# Nanobody Design Against a SunI-like PH Domain

The nanobody covered an exposed strand and the neighbouring C-terminal helix of its target, the sublancin immunity protein SunI-like PH domain-containing protein from an unclassified Bacillus. All structures and binding changes came from computational modelling, not measurement.

Target sequence: MTVEIMDNEDFIILKWQLSHIEIPKNDILSIKQDDTYAGDPSATVRLGFPYASTDRLLIETRHDKYLVFTNESPKFLRILQTEVK

Starting nanobody: QVQLVESGGGLVQAGGSLRLSCAASGRTSSLDAIGWFRQAPGKEREIVGAIYLIIDSTYYADSVRGRVTISRDYAQNTVYLQMNSLKPEDTAVYYCAATTTFYPAVRLSRSTFDYWGQGTQVTVSS

Numbering is sequential along each chain, not by antibody convention, and residues belong to the nanobody unless assigned to the target. Each round modified the baseline, the best design so far; substitutions were carried forward only where stated.

## Round 1

Thr101 to Trp, Pro104 to Leu and Arg107 to Gln altered CDR3. Thr101 had touched target Lys32, Pro104 target Ile28, and Arg107 had hydrogen-bonded to the backbone of target Asn26 and Ile28. The variant ranked far lower. No reliable pose emerged, leaving the cause unresolved.

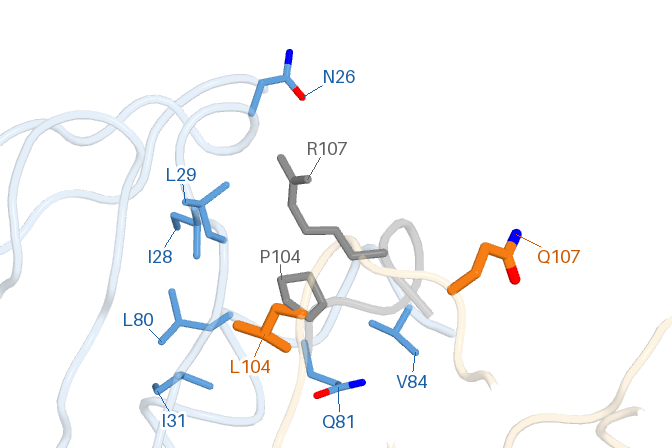
Pro104 to Leu and Arg107 to Gln near target Asn26 and Ile28, with old side chains gray, new ones orange and target residues blue. Here and below, any dashes link polar atoms that lie close in one sampled model; only those that persist from model to model count as bonds in the text.

## Round 2

Phe102 to Tyr accompanied Pro104 to Tyr and Ala105 to Gly. Phe102 had paired backbones with target Ile31 and packed against target Leu77 and Gln81; Pro104 had met target Ile28, and Ala105 had grazed target Gln81. Predicted affinity decreased sharply. The complex could not be placed confidently; losing proline while adding glycine may have loosened CDR3.

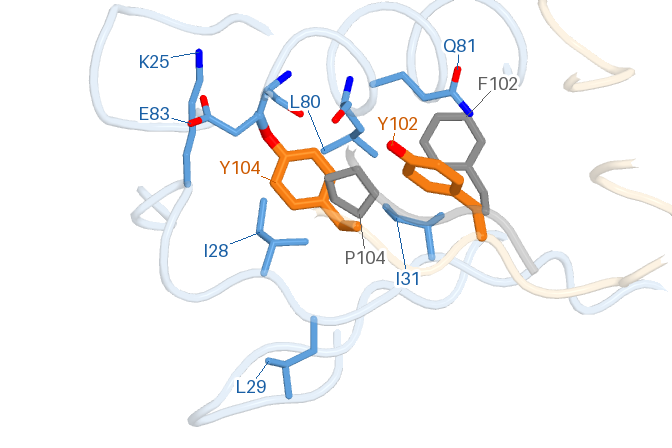
Phe102 to Tyr and Pro104 to Tyr near target Ile28, Ile31 and Gln81.

## Round 3

Ser30 to Arg changed a CDR1 residue without steady contacts, and Ile54 to Tyr a CDR2 residue resting on target Leu77. This design ranked far higher and became the baseline. Tyr54 covered target Pro74 and Leu77, while Arg30 found no stable partner. Elsewhere, Tyr59 and Arg65 engaged target Glu83. The broad ring plausibly suited this nonpolar helix surface, although neither substitution was tested alone.

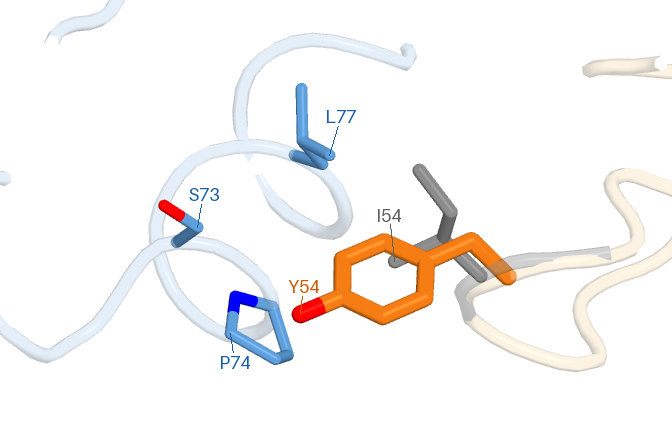
Ile54 to Tyr beside target Pro74 and Leu77.

## Round 4

Tyr52 to Leu, Ile55 to Tyr and Thr101 to Phe came next. Tyr52 had contacted target Gln81, Ile55 target Pro74, Leu77 and Arg78, and Thr101 target Lys32. A large decrease in predicted affinity followed. Without a dependable pose, crowding by the new rings remained conjecture.

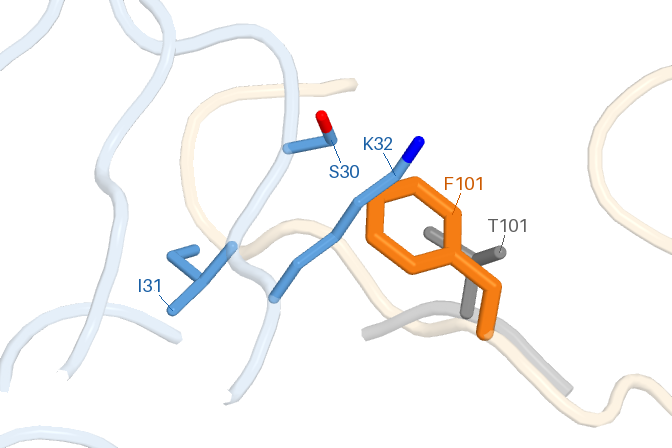
Thr101 to Phe, laid onto the earlier pose, near target Ser30, Ile31 and Lys32.

## Round 5

Asp32 to Leu was combined with Ile55 to Gly and Ala105 to Pro. Asp32 had lacked steady contacts, Ile55 had lain against the target helix, and Ala105 had by now paired backbones with target Gln81. Predicted affinity increased, and all three substitutions were kept.

The pose shifted. Leu32 met target Leu77, Leu32 and Leu53 made backbone hydrogen bonds to target Gln81, and Pro105 reached target Lys85. Arg30 gained a hydrogen bond to target Gln33 and a salt bridge to target Asp35. Gly55 only brushed target Arg78, and the contacts with target Glu83 disappeared. Removing bulk at 55 and charge at 32 may have let the loops settle around target Gln81.

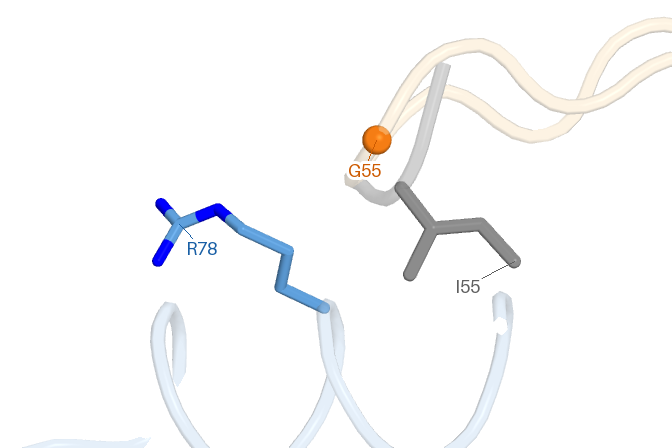
Ile55 to Gly near target Arg78, with the old binder laid onto the new pose.

## Round 6

The substitutions were Leu53 to Ala, Tyr103 to Phe and Ser109 to Thr. Leu53's backbone had bonded to target Gln81, Tyr103 had rested on target Ser30, and Ser109 had no regular partner. The design ranked much lower. Phe103 preserved the packing but Ala53 lost its bond, suggesting trouble beyond the missing tyrosine hydroxyl.

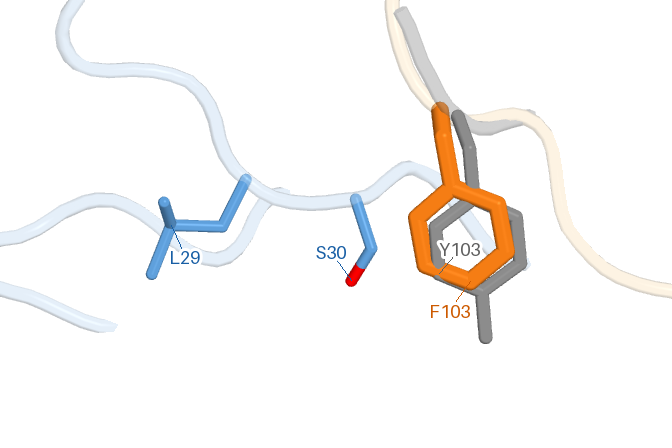
Tyr103 to Phe beside target Leu29 and Ser30.

## Round 7

Leu53 to Ala and Ser109 to Thr were tried as a pair; only Leu53 had held a steady contact, with target Gln81. Predicted affinity again decreased steeply. In a shifted pose, Leu32, Ala53 and Tyr54 all lost their backbone bonds to that glutamine, a likely cause. Phe103 was therefore not needed for such a decline.

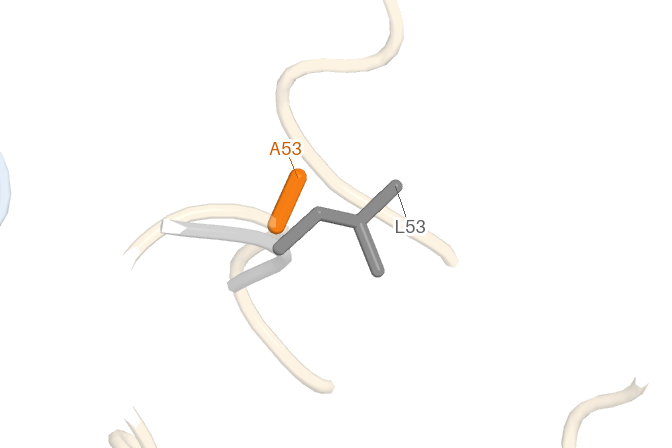
Leu53 to Ala, with the old binder laid onto the new pose and no target residue close enough to draw.

## Round 8

Leu32 to Arg, Ser57 to Ala and Thr101 to Ser spanned all three loops. Leu32 had contacted target Leu77 and Gln81, Ser57 that glutamine's backbone, and Thr101 target Lys32. The result ranked far below the baseline. Its pose was uncertain, though a charge beside nonpolar target Leu77 could have been costly.

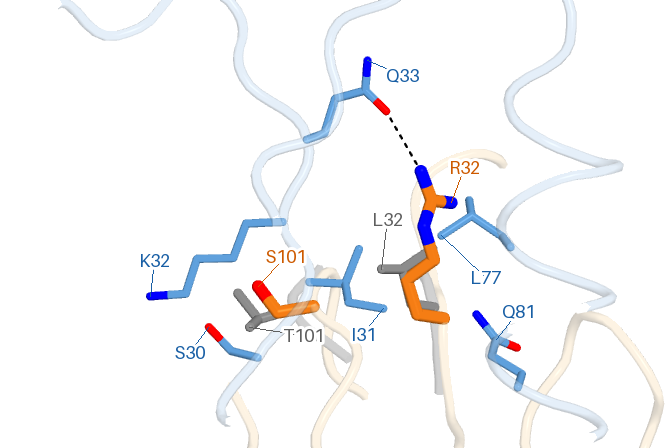
Leu32 to Arg and Thr101 to Ser near target Lys32, Leu77 and Gln81.

## Round 9

Leu53 to Ala was joined by Thr99 to Ser and Val106 to Ser. Leu53 had bonded to target Gln81, Thr99 had no lasting contact, and Val106 had skimmed target Lys85. The variant ranked higher, becoming the baseline.

Ser106 hydrogen-bonded to the backbone of target Lys85, which valine's side chain cannot do. Ala53 retained the backbone bond to target Gln81, Tyr54 added packing there, and Ser99 stayed unengaged. Since Ala53 had also appeared in two lower-ranking designs, either Thr109 had been the liability or the new serines compensated for alanine.

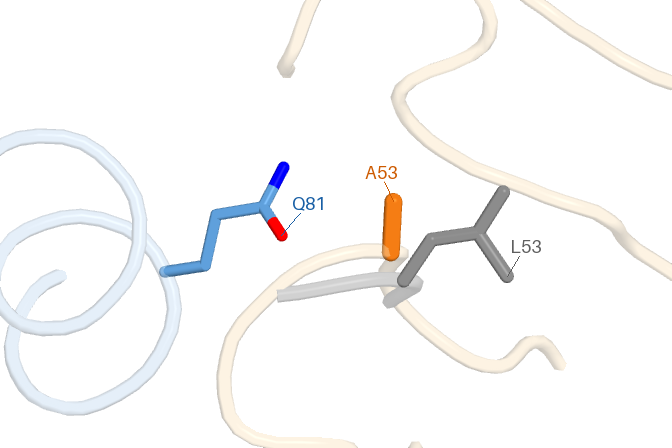
Leu53 to Ala beside target Gln81.

## Round 10

This round made Tyr52 to Phe, Phe102 to Leu and Ser106 to Ala. Tyr52 had touched target Gln81, Phe102 target Ile31, Leu80, Gln81 and Val84, and Ser106 target Lys85. Predicted affinity decreased greatly. Leu102 kept the backbone pairing but no longer packed against target Ile31 or Leu80, Phe52 made only glancing contact, and Ala106 lost the hydrogen bond. Leucine was perhaps too small to bridge strand and helix.

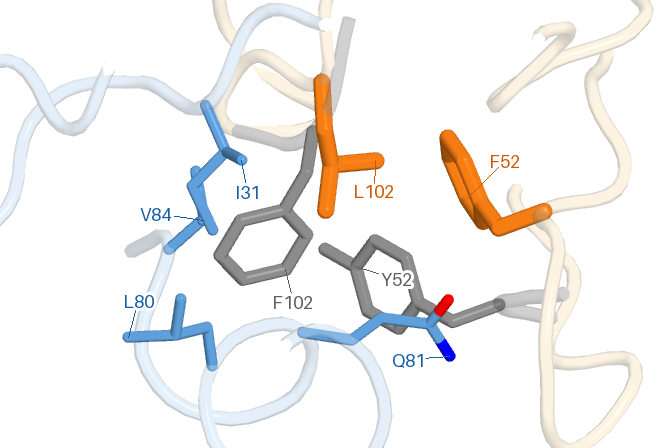
Phe102 to Leu and Tyr52 to Phe near target Ile31, Leu80, Gln81 and Val84.

## Round 11

Arg30 to Lys, Tyr54 to Glu and Pro104 to Glu were introduced together. Arg30 had engaged target Gln33 and Asp35, Tyr54 target Pro74, Leu77, Arg78 and Gln81, and Pro104 target Val84 and Lys85. The combination ranked far lower. No trustworthy pose was found; carboxylates may have been poorly suited to these partly nonpolar patches.

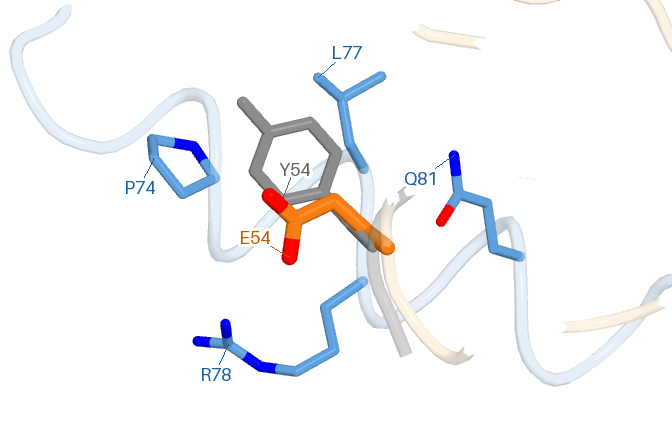
Tyr54 to Glu near target Pro74, Leu77, Arg78 and Gln81.

## Round 12

Leu32 to Val came with Thr100 to Leu and Ser106 to Ala. Leu32 had bonded to target Gln81 and Ser106 to target Lys85, while Thr100 had grazed target Lys32. The decrease in predicted affinity was large. Both hydrogen bonds vanished, as did Ala53's, and Leu100 found no partner, suggesting that polar contacts were lost without compensation.

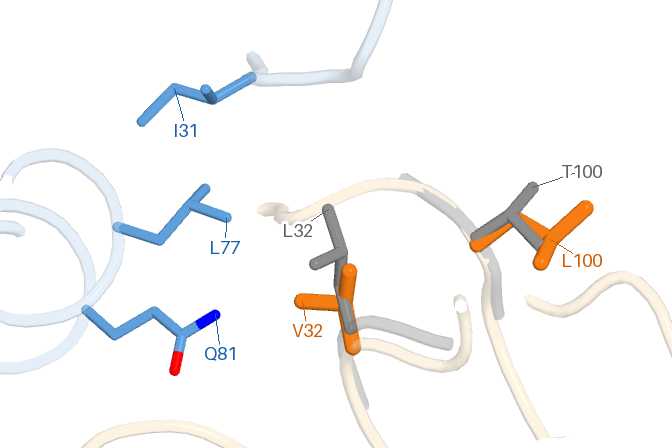
Leu32 to Val and Thr100 to Leu near target Ile31, Leu77 and Gln81.

## Round 13

Tyr54 to Asp and Ser106 to Ala replaced the ring covering the target helix and the hydroxyl bonded to target Lys85. This pair ranked much lower. Asp54 contacted only target Gln81, which lost its contacts with Leu32, Tyr52 and Ala53, and Ala106 disengaged. The ring may have steadied its neighbours, although Ala106 confounded that reading.

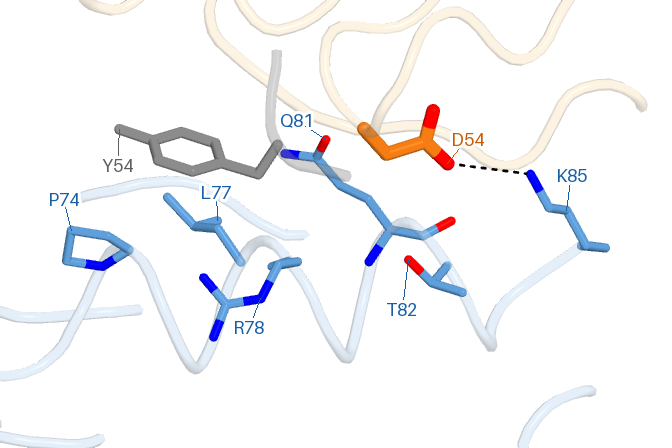
Tyr54 to Asp near target Pro74, Leu77 and Gln81.

## Round 14

CDR2 received Tyr54 to Thr, Gly55 to Arg and Ser57 to Arg. Tyr54 had covered the target helix, Gly55 had brushed target Arg78 and Thr82, and Ser57 had bonded to target Gln81's backbone. Predicted affinity decreased markedly. Thr54 bonded to target Gln81 and Arg57 to target Val84's backbone, while Arg55 scarcely made contact. Leu32, Tyr52 and Ala53 lost the same contacts as before, this time with Ser106 retained, again suggesting a supporting role for the ring.

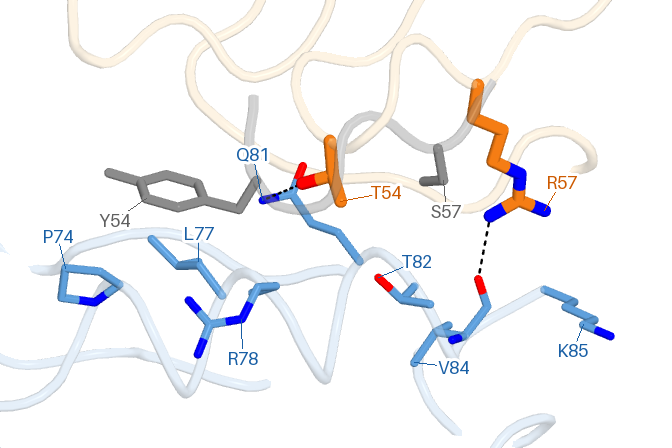
Tyr54 to Thr and Ser57 to Arg near target Leu77, Gln81 and Val84.

## Round 15

Tyr52 to Val, Tyr54 to Asp and Thr101 to Phe replaced two rings touching target Gln81 and the threonine against target Lys32. The variant ranked far lower. It lacked a credible pose, possibly because too little packing against the helix remained.

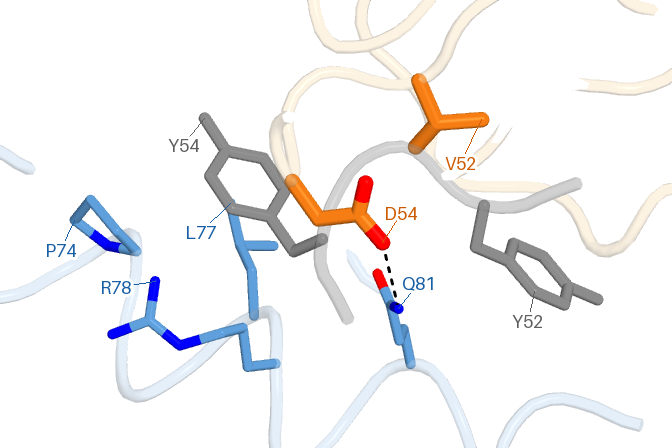
Tyr54 to Asp and Tyr52 to Val near target Pro74, Leu77, Arg78 and Gln81.

## Round 16

Thr101 to Lys, Pro104 to Trp and Arg107 to Tyr reshaped CDR3. Thr101 had met target Lys32, Pro104 target Val84 and Lys85, and Arg107 target Leu29, near the like-charged target Arg62. Predicted affinity decreased sharply. Lys101 still touched target Lys32, Trp104 reached target Lys25, Leu80, Glu83 and Val84, and Tyr107 made little contact. Pro105 and Ser106 lost target Lys85, so tryptophan may have gained its contacts by displacing the loop.

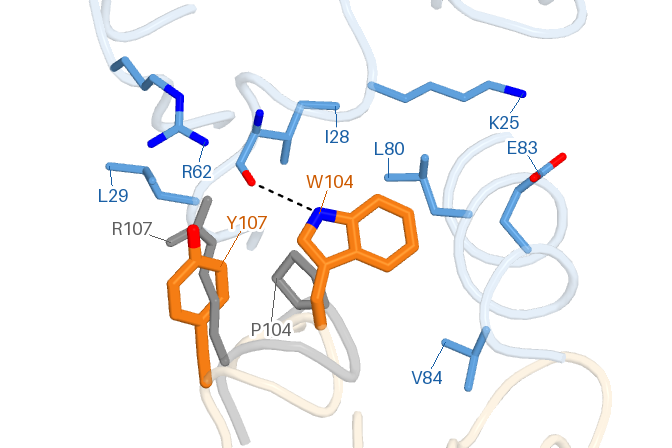
Pro104 to Trp and Arg107 to Tyr near target Lys25, Leu29, Arg62 and Val84.

## Round 17

Gly55 to Thr accompanied Phe102 to Ile and Tyr103 to Arg. Gly55 had skimmed the target helix, Phe102 had bridged strand and helix, and Tyr103 had rested on target Ser30. The design ranked far below the baseline. Ile102 kept its backbone pairing but packed only against target Gln81. Thr55 bonded to that glutamine as Leu32 and Ala53 lost their bonds, and Arg103 made marginal contact. As with leucine, an aliphatic residue seemed a poor replacement for Phe102.

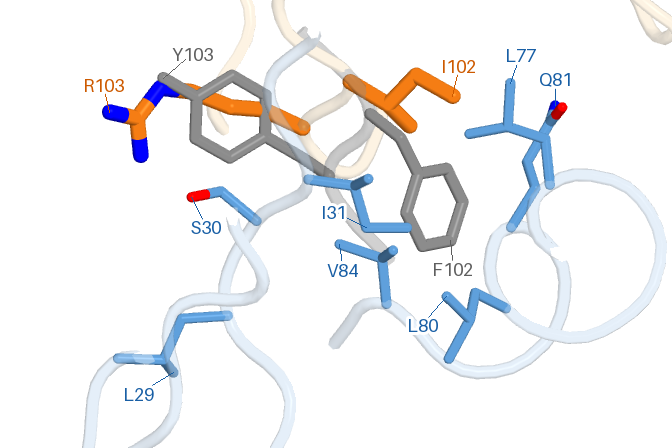
Phe102 to Ile and Tyr103 to Arg near target Ser30, Ile31, Leu80 and Gln81.

## The Final Design and the Target's Preferences

The best design came from round 9, had a confidently predicted interface and ranked far higher than the start. It carried Arg30 and Tyr54 from round 3, Leu32, Gly55 and Pro105 from round 5, and Ala53, Ser99 and Ser106 from round 9.

Final nanobody: QVQLVESGGGLVQAGGSLRLSCAASGRTSRLLAIGWFRQAPGKEREIVGAIYAYGDSTYYADSVRGRVTISRDYAQNTVYLQMNSLKPEDTAVYYCAASTTFYPPSRLSRSTFDYWGQGTQVTVSS

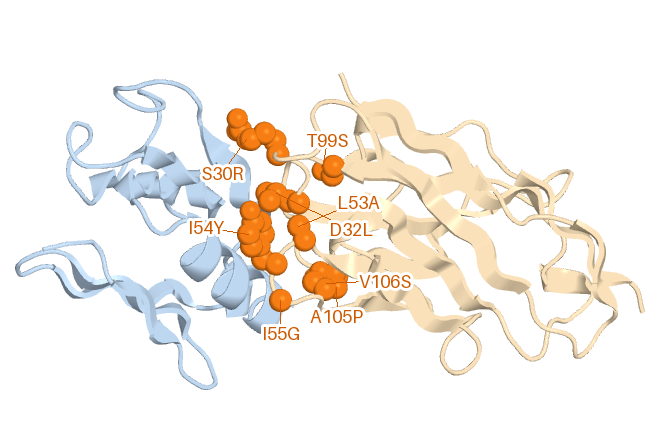
The final complex, with the target pale blue, the binder pale orange and side chains differing from the start as orange spheres.

Because substitutions came in groups, individual preferences remained inferences. The predictions favored surrounding target Gln81 with backbone hydrogen bonds from positions 32, 53 and 54, supported by tyrosines at 52 and 54, leucine at 32 and glycine at 55. They also favored phenylalanine at 102, pairing backbones with target Ile31 while its ring reached the helix. At the margins, the preferred arrangement placed Arg30 against target Gln33 and Asp35, Thr101 and Tyr103 along the strand, and prolines at 104 and 105 with a small hydrogen-bonding residue at 106 against the target's C-terminus.

The predictions disfavored designs with small or acidic residues at 54, aliphatic residues at 102, or bulky residues at 101 and 104. New contacts elsewhere did not make up for breaking the backbone hydrogen bonds to target Gln81.